How does a protein grip a surface crowded with negative charge? Acidic side chains are comfortable in water, and a binder that covers them has to replace the hydrogen bonds they give up, while also fitting the nonpolar groups scattered between them. That is the problem posed by our target, a bacterial biotin/lipoyl-binding carrier protein.

Here is the target sequence: MSKTLHTELAASVFKIHVSPGDRLDAGDTVATLESMKMEIPIVAEVACRIDEILVEEGDIVDEGDAVARWSGC

And here is the starting binder, a nanobody: QVQLVESGGGSVQAGGSLRLSCAASGSIFSSSNVGWYRQAPGKQRELVAAITRSGIIFYADFVKGRFTISRDNAKNTVYLQMNSLKPEDTAVYYCKANEAARYDDGRPQRYWGQGTQVTVSS

Here is the predicted structure of the unmutated complex.
Amino acid sequence: MSKTLHTELAASVFKIHVSPGDRLDAGDTVATLESMKMEIPIVAEVACRIDEILVEEGDIVDEGDAVARWSGC
Amino acid sequence: QVQLVESGGGSVQAGGSLRLSCAASGSIFSSSNVGWYRQAPGKQRELVAAITRSGIIFYADFVKGRFTISRDNAKNTVYLQMNSLKPEDTAVYYCKANEAARYDDGRPQRYWGQGTQVTVSS
């Protein structure tokens, strides 16, 4: 069942660390956001496989915007 | 097809003001995050200011209170008021709107304008 990973804050997308098909463990970084000059990682909360990347570097995101879709565990 | 059109660019002397407009051909701005970016010759495109769909605003450090971003959803337009302009602000200014996916079946959409030239002479 595919799930959506959302951002919890307004930010710009600084770097994307994963590609579709990648397998991650809990704590692995999916993307790094930049807010107020701080780099803020978005991490996998459980072991998963990335199905889609929904943002690009340089995008502006707001709280609740989707970053990636993932599946597995 | 949605298009973004920038306007309001031009030439001004240092210390002058310009107001840029980014108008959309549809009602995308009420659900979109909008950013103004600039690119000077030989430099990378850089974020100037942004306003998110919920109204949260960011400014780049070099703005230092000189620029103000605002949104008028009734007119599908985002503005960048630029005051106290410096020669270093000379660049092509682009607006970008992105409608992020927020639902399990949503797809992100991205729109760029063609750019508007801003030239600030000393």

Numbering runs sequentially along each chain, without an antibody scheme, and the nanobody's binding loops are CDR1, CDR2 and CDR3. Every structure and outcome here is a model's prediction, untested by experiment. Each candidate makes substitutions in the running best, initially the starting nanobody, and is compared with it.

## Candidate 1

We begin with p.Asn33Thr in CDR1, and p.Arg53Trp and p.Phe58Lys in CDR2. Asn33 hydrogen-bonds to target Asp65 and the Ile60 backbone, Arg53 forms a salt bridge with Asp65, and Phe58 rests against Ala10, Ala11 and Ile60.

Predicted affinity decreases sharply. No reliable binding pose emerges, so we cannot separate the possible costs of disturbing polar bonds and putting charge on a nonpolar patch.

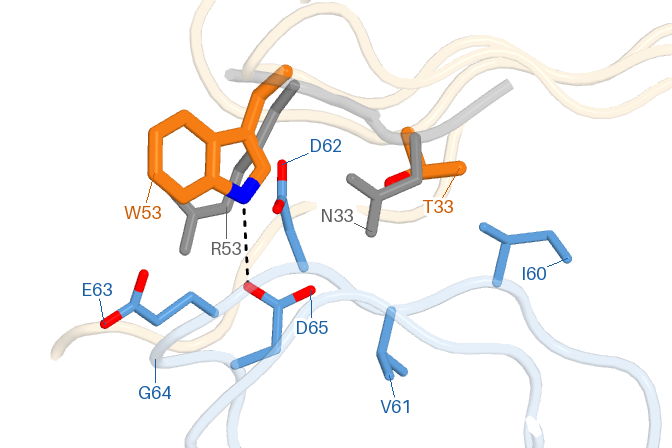
Substitutions p.Arg53Trp and p.Asn33Thr beside target Ile60 through Asp65, with old side chains gray, new ones orange and target residues blue. Dashes in these pictures mark polar contacts in a single prediction; a bond that most other predictions lack is treated as absent in the text.

## Candidate 2

Now take p.Ile56Tyr in CDR2 and p.Asn98Trp in CDR3. Ile56 touches target Ala10, while Asn98 hydrogen-bonds to the Ile60 backbone.

The pair is predicted to be harmful. Tyrosine keeps the Ala10 contact, and tryptophan trades the hydrogen bond for packing against Val55, Ile60, Val61 and Asp65. Binder Arg102 loses touch with Asp65, so the added bulk may disturb CDR3.

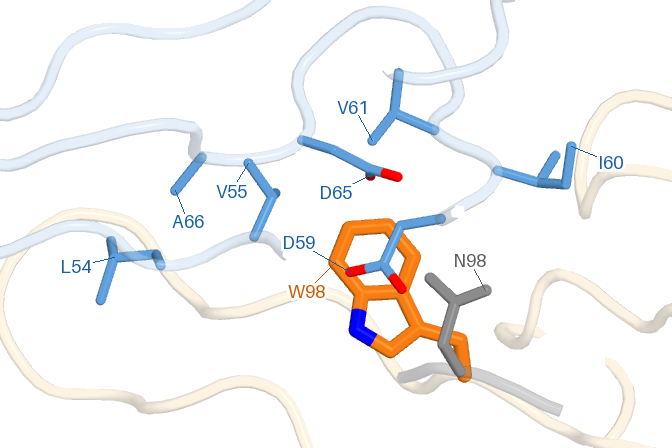
Substitution p.Asn98Trp with target Val55, Ile60, Val61 and Asp65.

## Candidate 3

Here we have p.Thr52Tyr in CDR2 and p.Asp104Phe in CDR3. Thr52 hydrogen-bonds to target Asp62, and Asp104 to Thr4 and, through its backbone, Arg69.

Predicted affinity is lower. Tyrosine spreads over Ala10 and Ile60 through Asp62 without the hydrogen bond, phenylalanine finds no lasting partner, and nearby CDR2 packing loosens. The new rings apparently cannot repay the lost polar bonds.

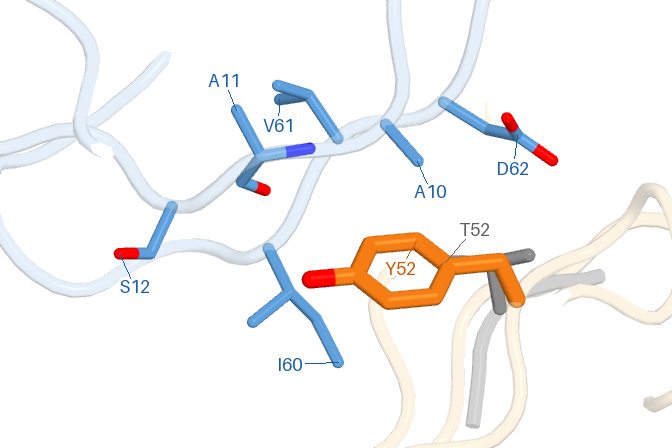
Substitution p.Thr52Tyr with target Ala10, Ile60, Val61 and Asp62.

## Candidate 4

Both p.Thr52His and p.Ser54Gly fall in CDR2, where the original residues each hydrogen-bond to target Asp62.

Together they are expected to hurt badly, and the model cannot place the nanobody with confidence. Small hydroxyl groups suit a carboxylate well, and removing both plausibly dismantles an anchor.

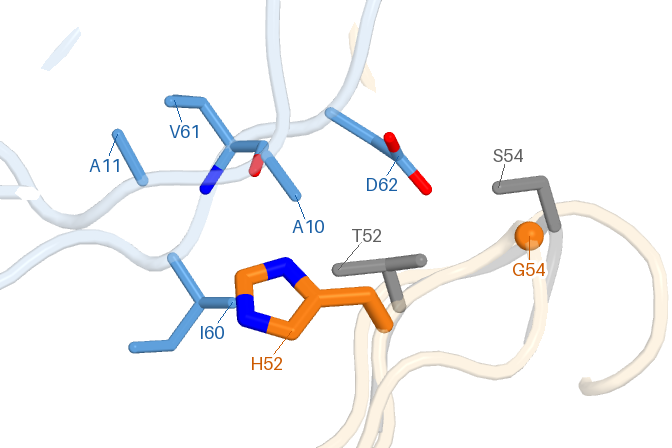
Substitutions p.Thr52His and p.Ser54Gly near target Asp62.

## Candidate 5

Staying in CDR2, consider p.Arg53Asn and p.Ser54His. Arg53 pairs with target Asp65 and bonds to the Glu63 backbone; Ser54 holds Asp62.

Predicted affinity decreases. Both new residues hydrogen-bond to Asp62, but the salt bridge is gone, and CDR3 releases Ala66, His6 and its Arg102 contact with Asp65. Losing arginine's charge and reach is a likely contributor.

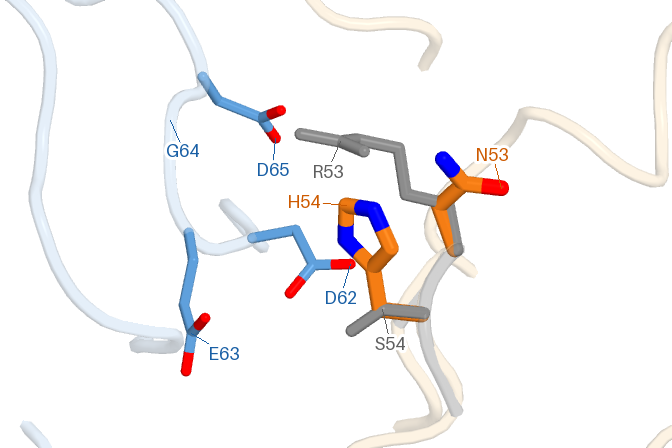
Substitutions p.Arg53Asn and p.Ser54His with target Asp62, Glu63 and Asp65.

## Candidate 6

Next come p.Arg102Lys and p.Arg107Trp in CDR3. Arg102 touches target Asp65 and makes a backbone hydrogen bond to His6. Arg107 pairs with Glu52 but lies near the similarly charged Arg69.

The combination is predicted to be harmless, with essentially no change, and the running best stays. Lysine makes no stable contact, and binder Ala101 loses its bond to Ala66. Tryptophan lies against Glu52 and Leu54, so packing and relief from repulsion may offset the losses.

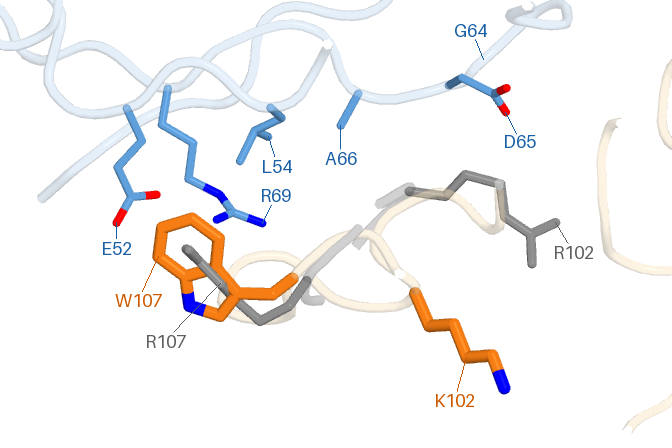
Substitutions p.Arg107Trp and p.Arg102Lys with target Glu52, Leu54, Asp65 and Arg69.

## Candidate 7

Also in CDR3 are p.Asn98Phe and p.Gly106Gln. Asn98 bonds to the target's Ile60 backbone, and the Gly106 backbone to Arg69.

Predicted affinity increases, and this becomes the running best. Glutamine keeps the backbone bond, while phenylalanine settles against Val55 and Asp59. Its ring may fit better than the larger tryptophan did, although the accompanying substitutions differ, so neither change here earns sole credit.

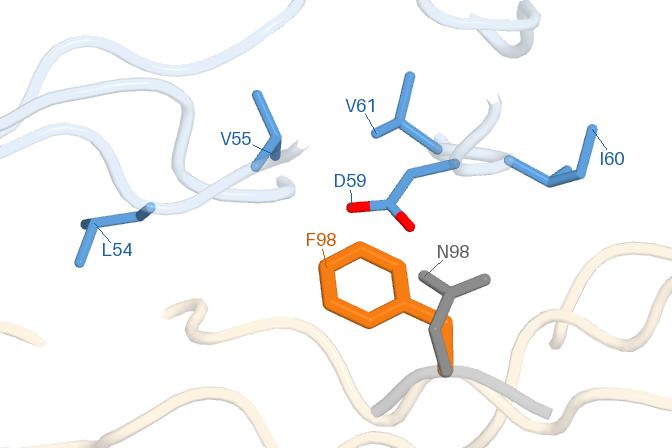
Substitution p.Asn98Phe with target Val55, Asp59 and Ile60.

## Candidate 8

What about p.Lys96Trp and p.Arg110Tyr, at opposite ends of CDR3? Both original residues form salt bridges with target Asp59, and Arg110 also engages Glu56 and the Leu54 backbone.

This exchange is expected to hurt. Tryptophan reaches Ile60 and tyrosine hydrogen-bonds to Asp59, but the salt bridges vanish, along with Ile60 packing by binder Asn33 and Leu47. This acidic patch seems to prefer positive partners.

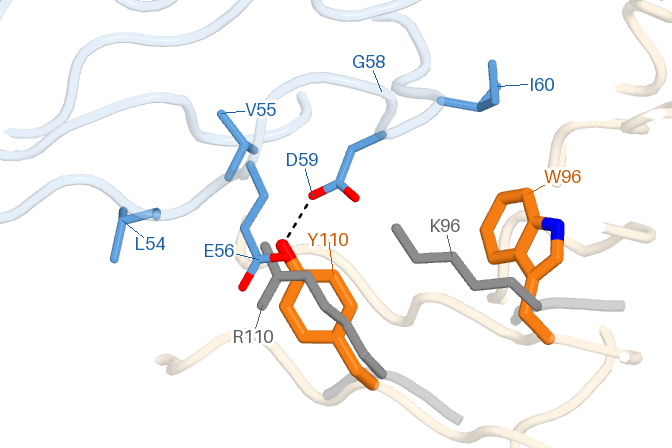
Substitutions p.Arg110Tyr and p.Lys96Trp with target Glu56, Asp59 and Ile60.

## Candidate 9

We turn to p.Thr52Asn and p.Ala101Asn. Thr52 bonds to target Asp62, and Ala101, in CDR3, pairs backbone to backbone with Ala66.

Predicted affinity is far lower, with no dependable pose. Asparagine can donate hydrogen bonds, so threonine's particular geometry may matter, though the change at 101 could also be responsible.

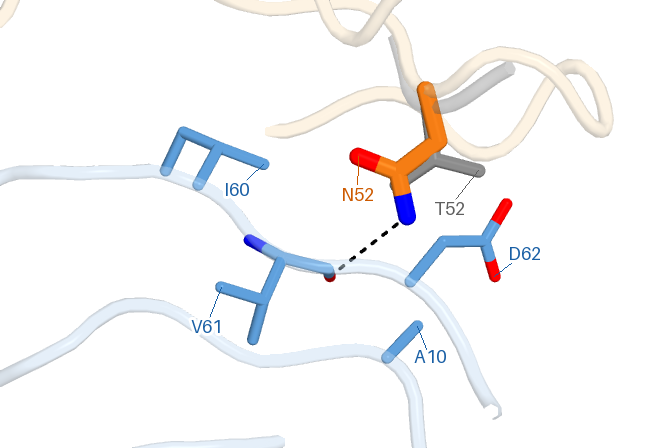
Substitution p.Thr52Asn near target Val61 and Asp62.

## Candidate 10

This candidate combines p.Arg102Phe, p.Asp104Glu and p.Gln106Tyr in CDR3. Arg102 bonds to target His6, Asp104 to Thr4, and the backbones at 104 and 106 to Arg69.

The set is predicted to be harmful. Glutamate and tyrosine preserve their predecessors' bonds, but Phe102 has no steady partner. Binder Ala100 and Ala101 let go of Asp65 and Ala66, and Phe98 shifts from Val55 to Ile60, suggesting a displaced loop.

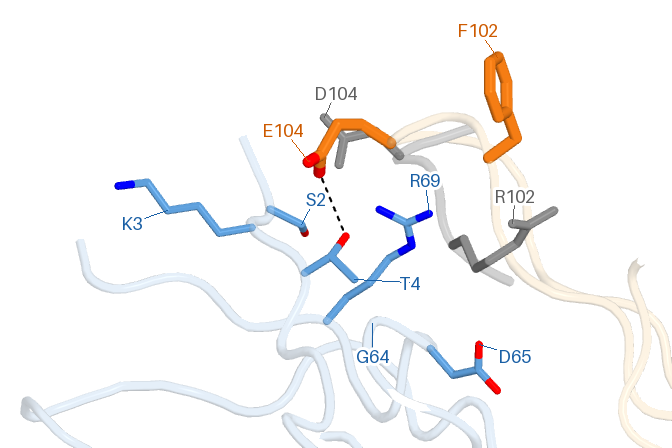
Substitutions p.Asp104Glu and p.Arg102Phe with target Thr4, Asp65 and Arg69.

## Candidate 11

Now p.Phe58Asn accompanies p.Lys96Tyr. Phe58 covers target Ala10, Ala11 and Ile60, while Lys96 pairs with Asp59.

Predicted affinity decreases steeply. The nanobody adopts a different pose, with asparagine against Met38 and tyrosine holding nothing consistently. Giving up a nonpolar contact and a salt bridge together probably undermines the original orientation.

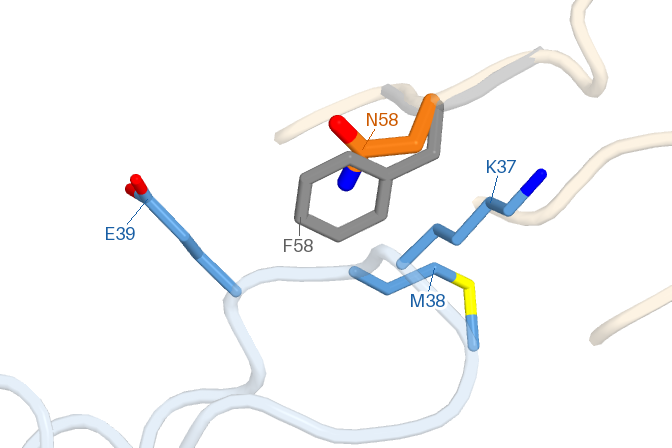
Substitution p.Phe58Asn near target Lys37, Met38 and Glu39, with the old binder laid onto the new pose.

## Candidate 12

Consider p.Glu99Leu and p.Tyr103Lys in CDR3. Glu99 has no regular contact with the target, and Tyr103 bonds to Arg69 through its backbone.

Predicted affinity is higher, so both enter the running best. The contacts offer no explanation: leucine stays unengaged and lysine keeps the backbone bond. Both changes make the binder more positive, which may suit an acidic target.

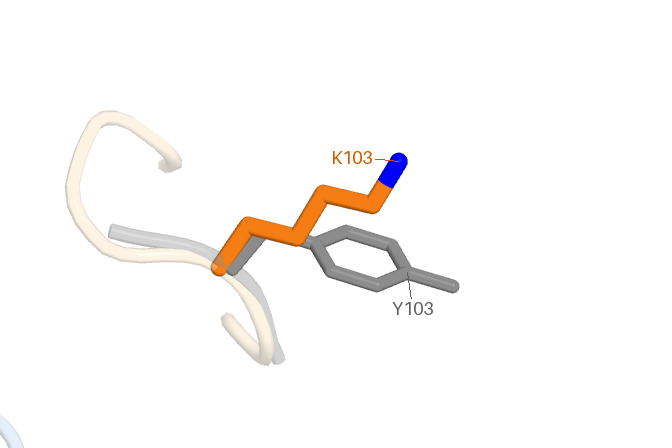
Substitution p.Tyr103Lys, with no target residue close enough to be drawn.

## Candidate 13

Two alanines change in p.Ala50Leu and p.Ala101Asp. Ala50, in CDR2, touches target Ile60, and Ala101 makes the backbone bond with Ala66.

The pair is predicted to be very harmful. Leucine still meets Ile60, but binder Leu47 and Phe58 leave it, with Phe58 moving to Ser35 and Met36. Aspartate loses the Ala66 bond. Crowding at 50 and added negative charge are both plausible causes.

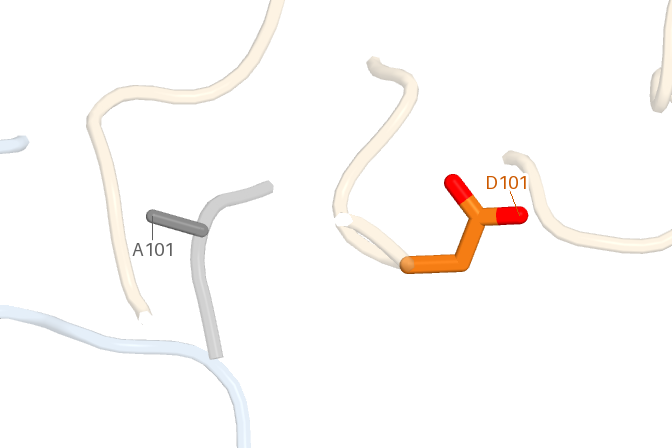
Substitution p.Ala101Asp, with the old binder laid onto the new pose and no target residue near enough to draw.

## Candidate 14

Here p.Asn33Met joins p.Phe98Tyr. Asn33 bonds to target Asp65 and the Ile60 backbone, and packs against Ile60 and Val61. Phe98 lies on Val55 and Asp59.

These are expected to hurt considerably. Methionine keeps only the Ile60 packing, and tyrosine merely grazes its surroundings. Binder Arg102 gains bonds to Glu63 and Asp65, apparently too little to replace asparagine's hydrogen bonds and the seated ring.

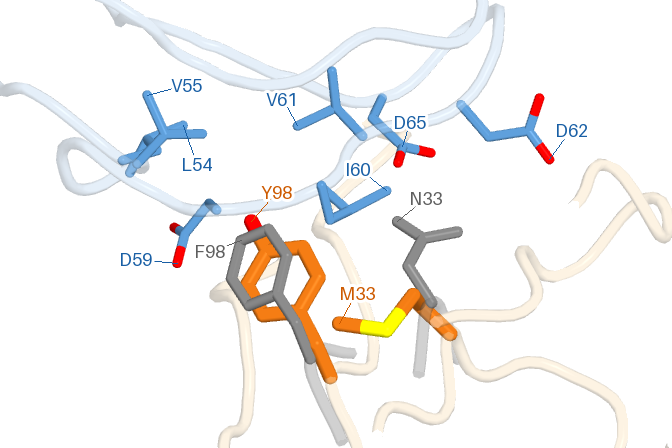
Substitutions p.Phe98Tyr and p.Asn33Met with target Val55, Asp59, Ile60 and Asp65.

## Candidate 15

Next are p.Phe98Leu and p.Lys103Tyr, the latter restoring the starting residue. Phe98 contacts target Val55 and Asp59, and the Lys103 backbone bonds to Arg69.

We find a lower predicted affinity. Tyrosine retains the backbone bond, while leucine touches Asp59 but misses Val55. Reduced packing, the lost positive charge, or both could account for it.

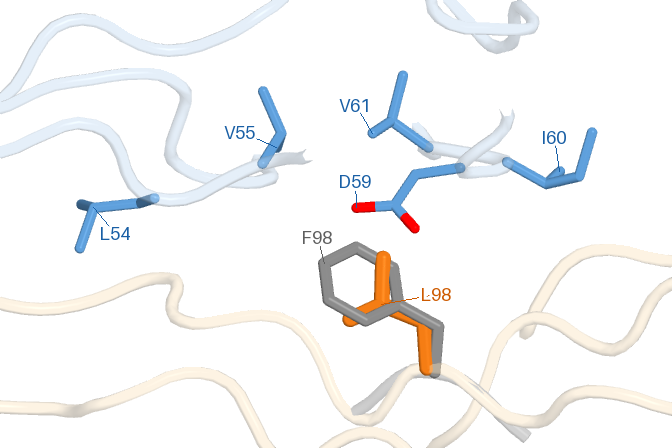
Substitution p.Phe98Leu with target Val55 and Asp59.

## Candidate 16

Take p.Ser31Ile in CDR1 with p.Ile57Leu and p.Phe58Ile in CDR2. Of the old residues, only Phe58 consistently touches the target, at Ala10, Ala11 and Ile60.

The trio is predicted to be helpful and becomes the running best. Positions 31 and 57 remain unengaged, and Ile58 touches just Ala11, though unlike lysine or asparagine it keeps the position nonpolar. Binder Arg102 gains bonds to Asp65 and the Glu63 backbone, and Arg107 no longer sits close to Arg69. The benefit may therefore be indirect.

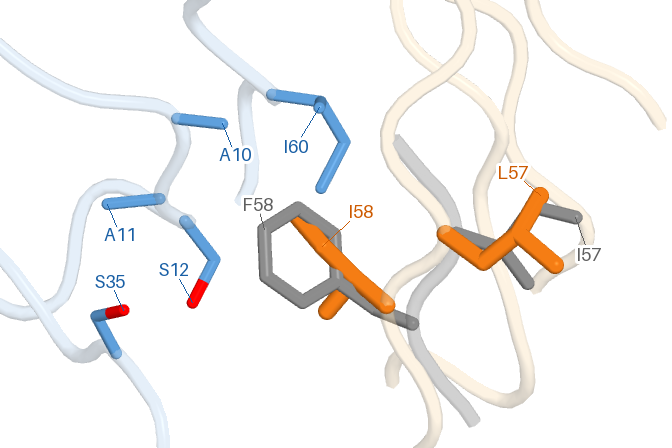
Substitutions p.Phe58Ile and p.Ile57Leu with target Ala10, Ala11 and Ile60.

## Candidate 17

Now we have p.Asn33Leu and p.Arg102Gln. Asn33 links target Ile60, Val61 and Asp65, while Arg102 engages His6, Glu63, Gly64 and Asp65.

A large decrease in predicted affinity follows, and no convincing pose is found. Leucine's side chain cannot hydrogen-bond and glutamine cannot form a salt bridge, so Asp65 is probably left poorly matched.

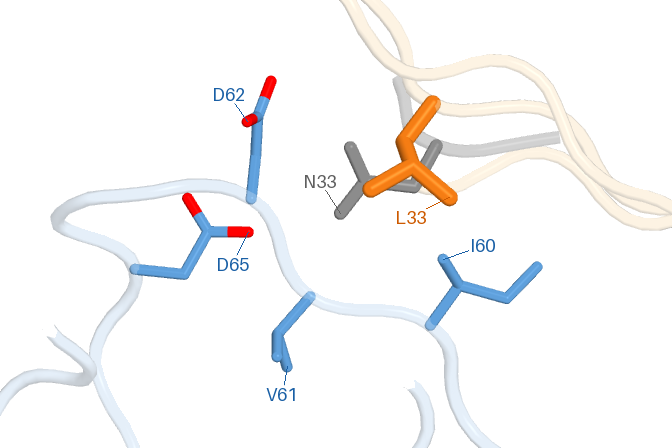
Substitution p.Asn33Leu near target Ile60, Val61 and Asp65.

## Candidate 18

With p.Ala101Gly and p.Arg110Gly, CDR3 receives two glycines. Ala101 bonds to the target's Ala66 backbone, and Arg110 pairs with Glu56 and Asp59.

Predicted affinity is much lower. Neither glycine holds the target, and binder Asn33, Phe98 and Arg102 lose Val61, Val55 and His6, respectively. Missing salt bridges and a more flexible loop are likely reasons.

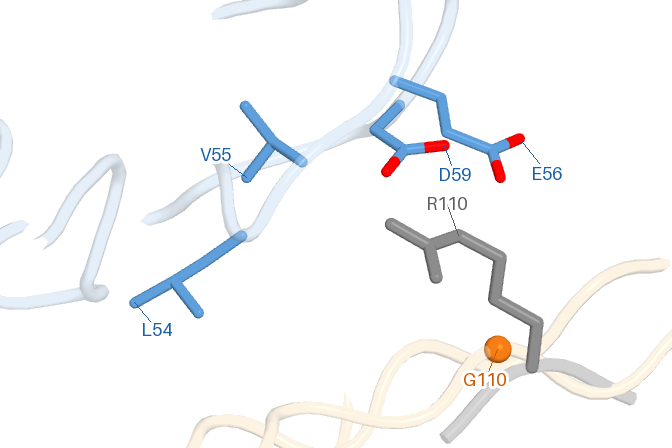
Substitution p.Arg110Gly with target Glu56 and Asp59.

## What the target asks of a binder

The best design overall is candidate 16, with a confidently modelled interface and far higher predicted affinity than the start. It carries p.Ser31Ile, p.Ile57Leu, p.Phe58Ile, p.Asn98Phe, p.Glu99Leu, p.Tyr103Lys and p.Gly106Gln.

Its sequence is: QVQLVESGGGSVQAGGSLRLSCAASGSIFSISNVGWYRQAPGKQRELVAAITRSGILIYADFVKGRFTISRDNAKNTVYLQMNSLKPEDTAVYYCKAFLAARKDDQRPQRYWGQGTQVTVSS

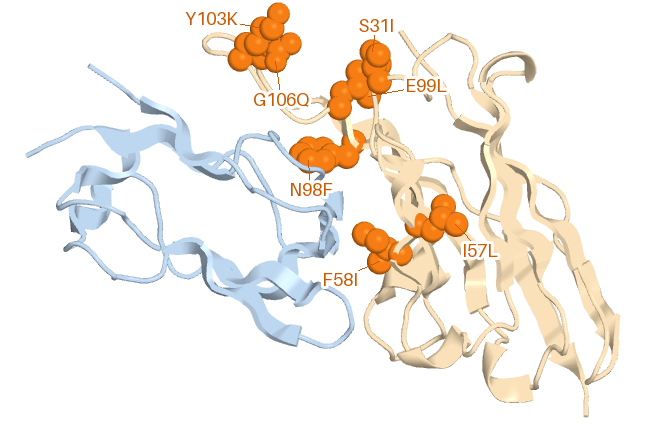
The final complex, with the target pale blue, the binder pale orange and side chains that differ from the start as orange spheres.

Because substitutions come in groups, lessons about single positions remain inferences. The predictions favor small, well-placed hydrogen bonders: binder Asn33 for target Ile60 and Asp65, and Thr52 and Ser54 for Asp62. They favor positive partners for the acids, with Lys96 and Arg110 facing Asp59 and Glu56, and Arg53 and Arg102 facing Asp65. Position 107 looks more tolerant.

Among nonpolar residues, they favor a small Ala50 against target Ile60, a hydrophobic side chain at 58 beside Ala11, and phenylalanine at 98 against Val55. CDR3 fares best with Ala101 holding the Ala66 backbone and its neighbors bonding to Thr4, His6 and Arg69.

The predictions argue against replacing Asn33, Thr52 or Ala101, making position 58 polar, or stripping the positive charges facing Asp59. Extra bulk seldom appears to compensate for a well-placed polar bond.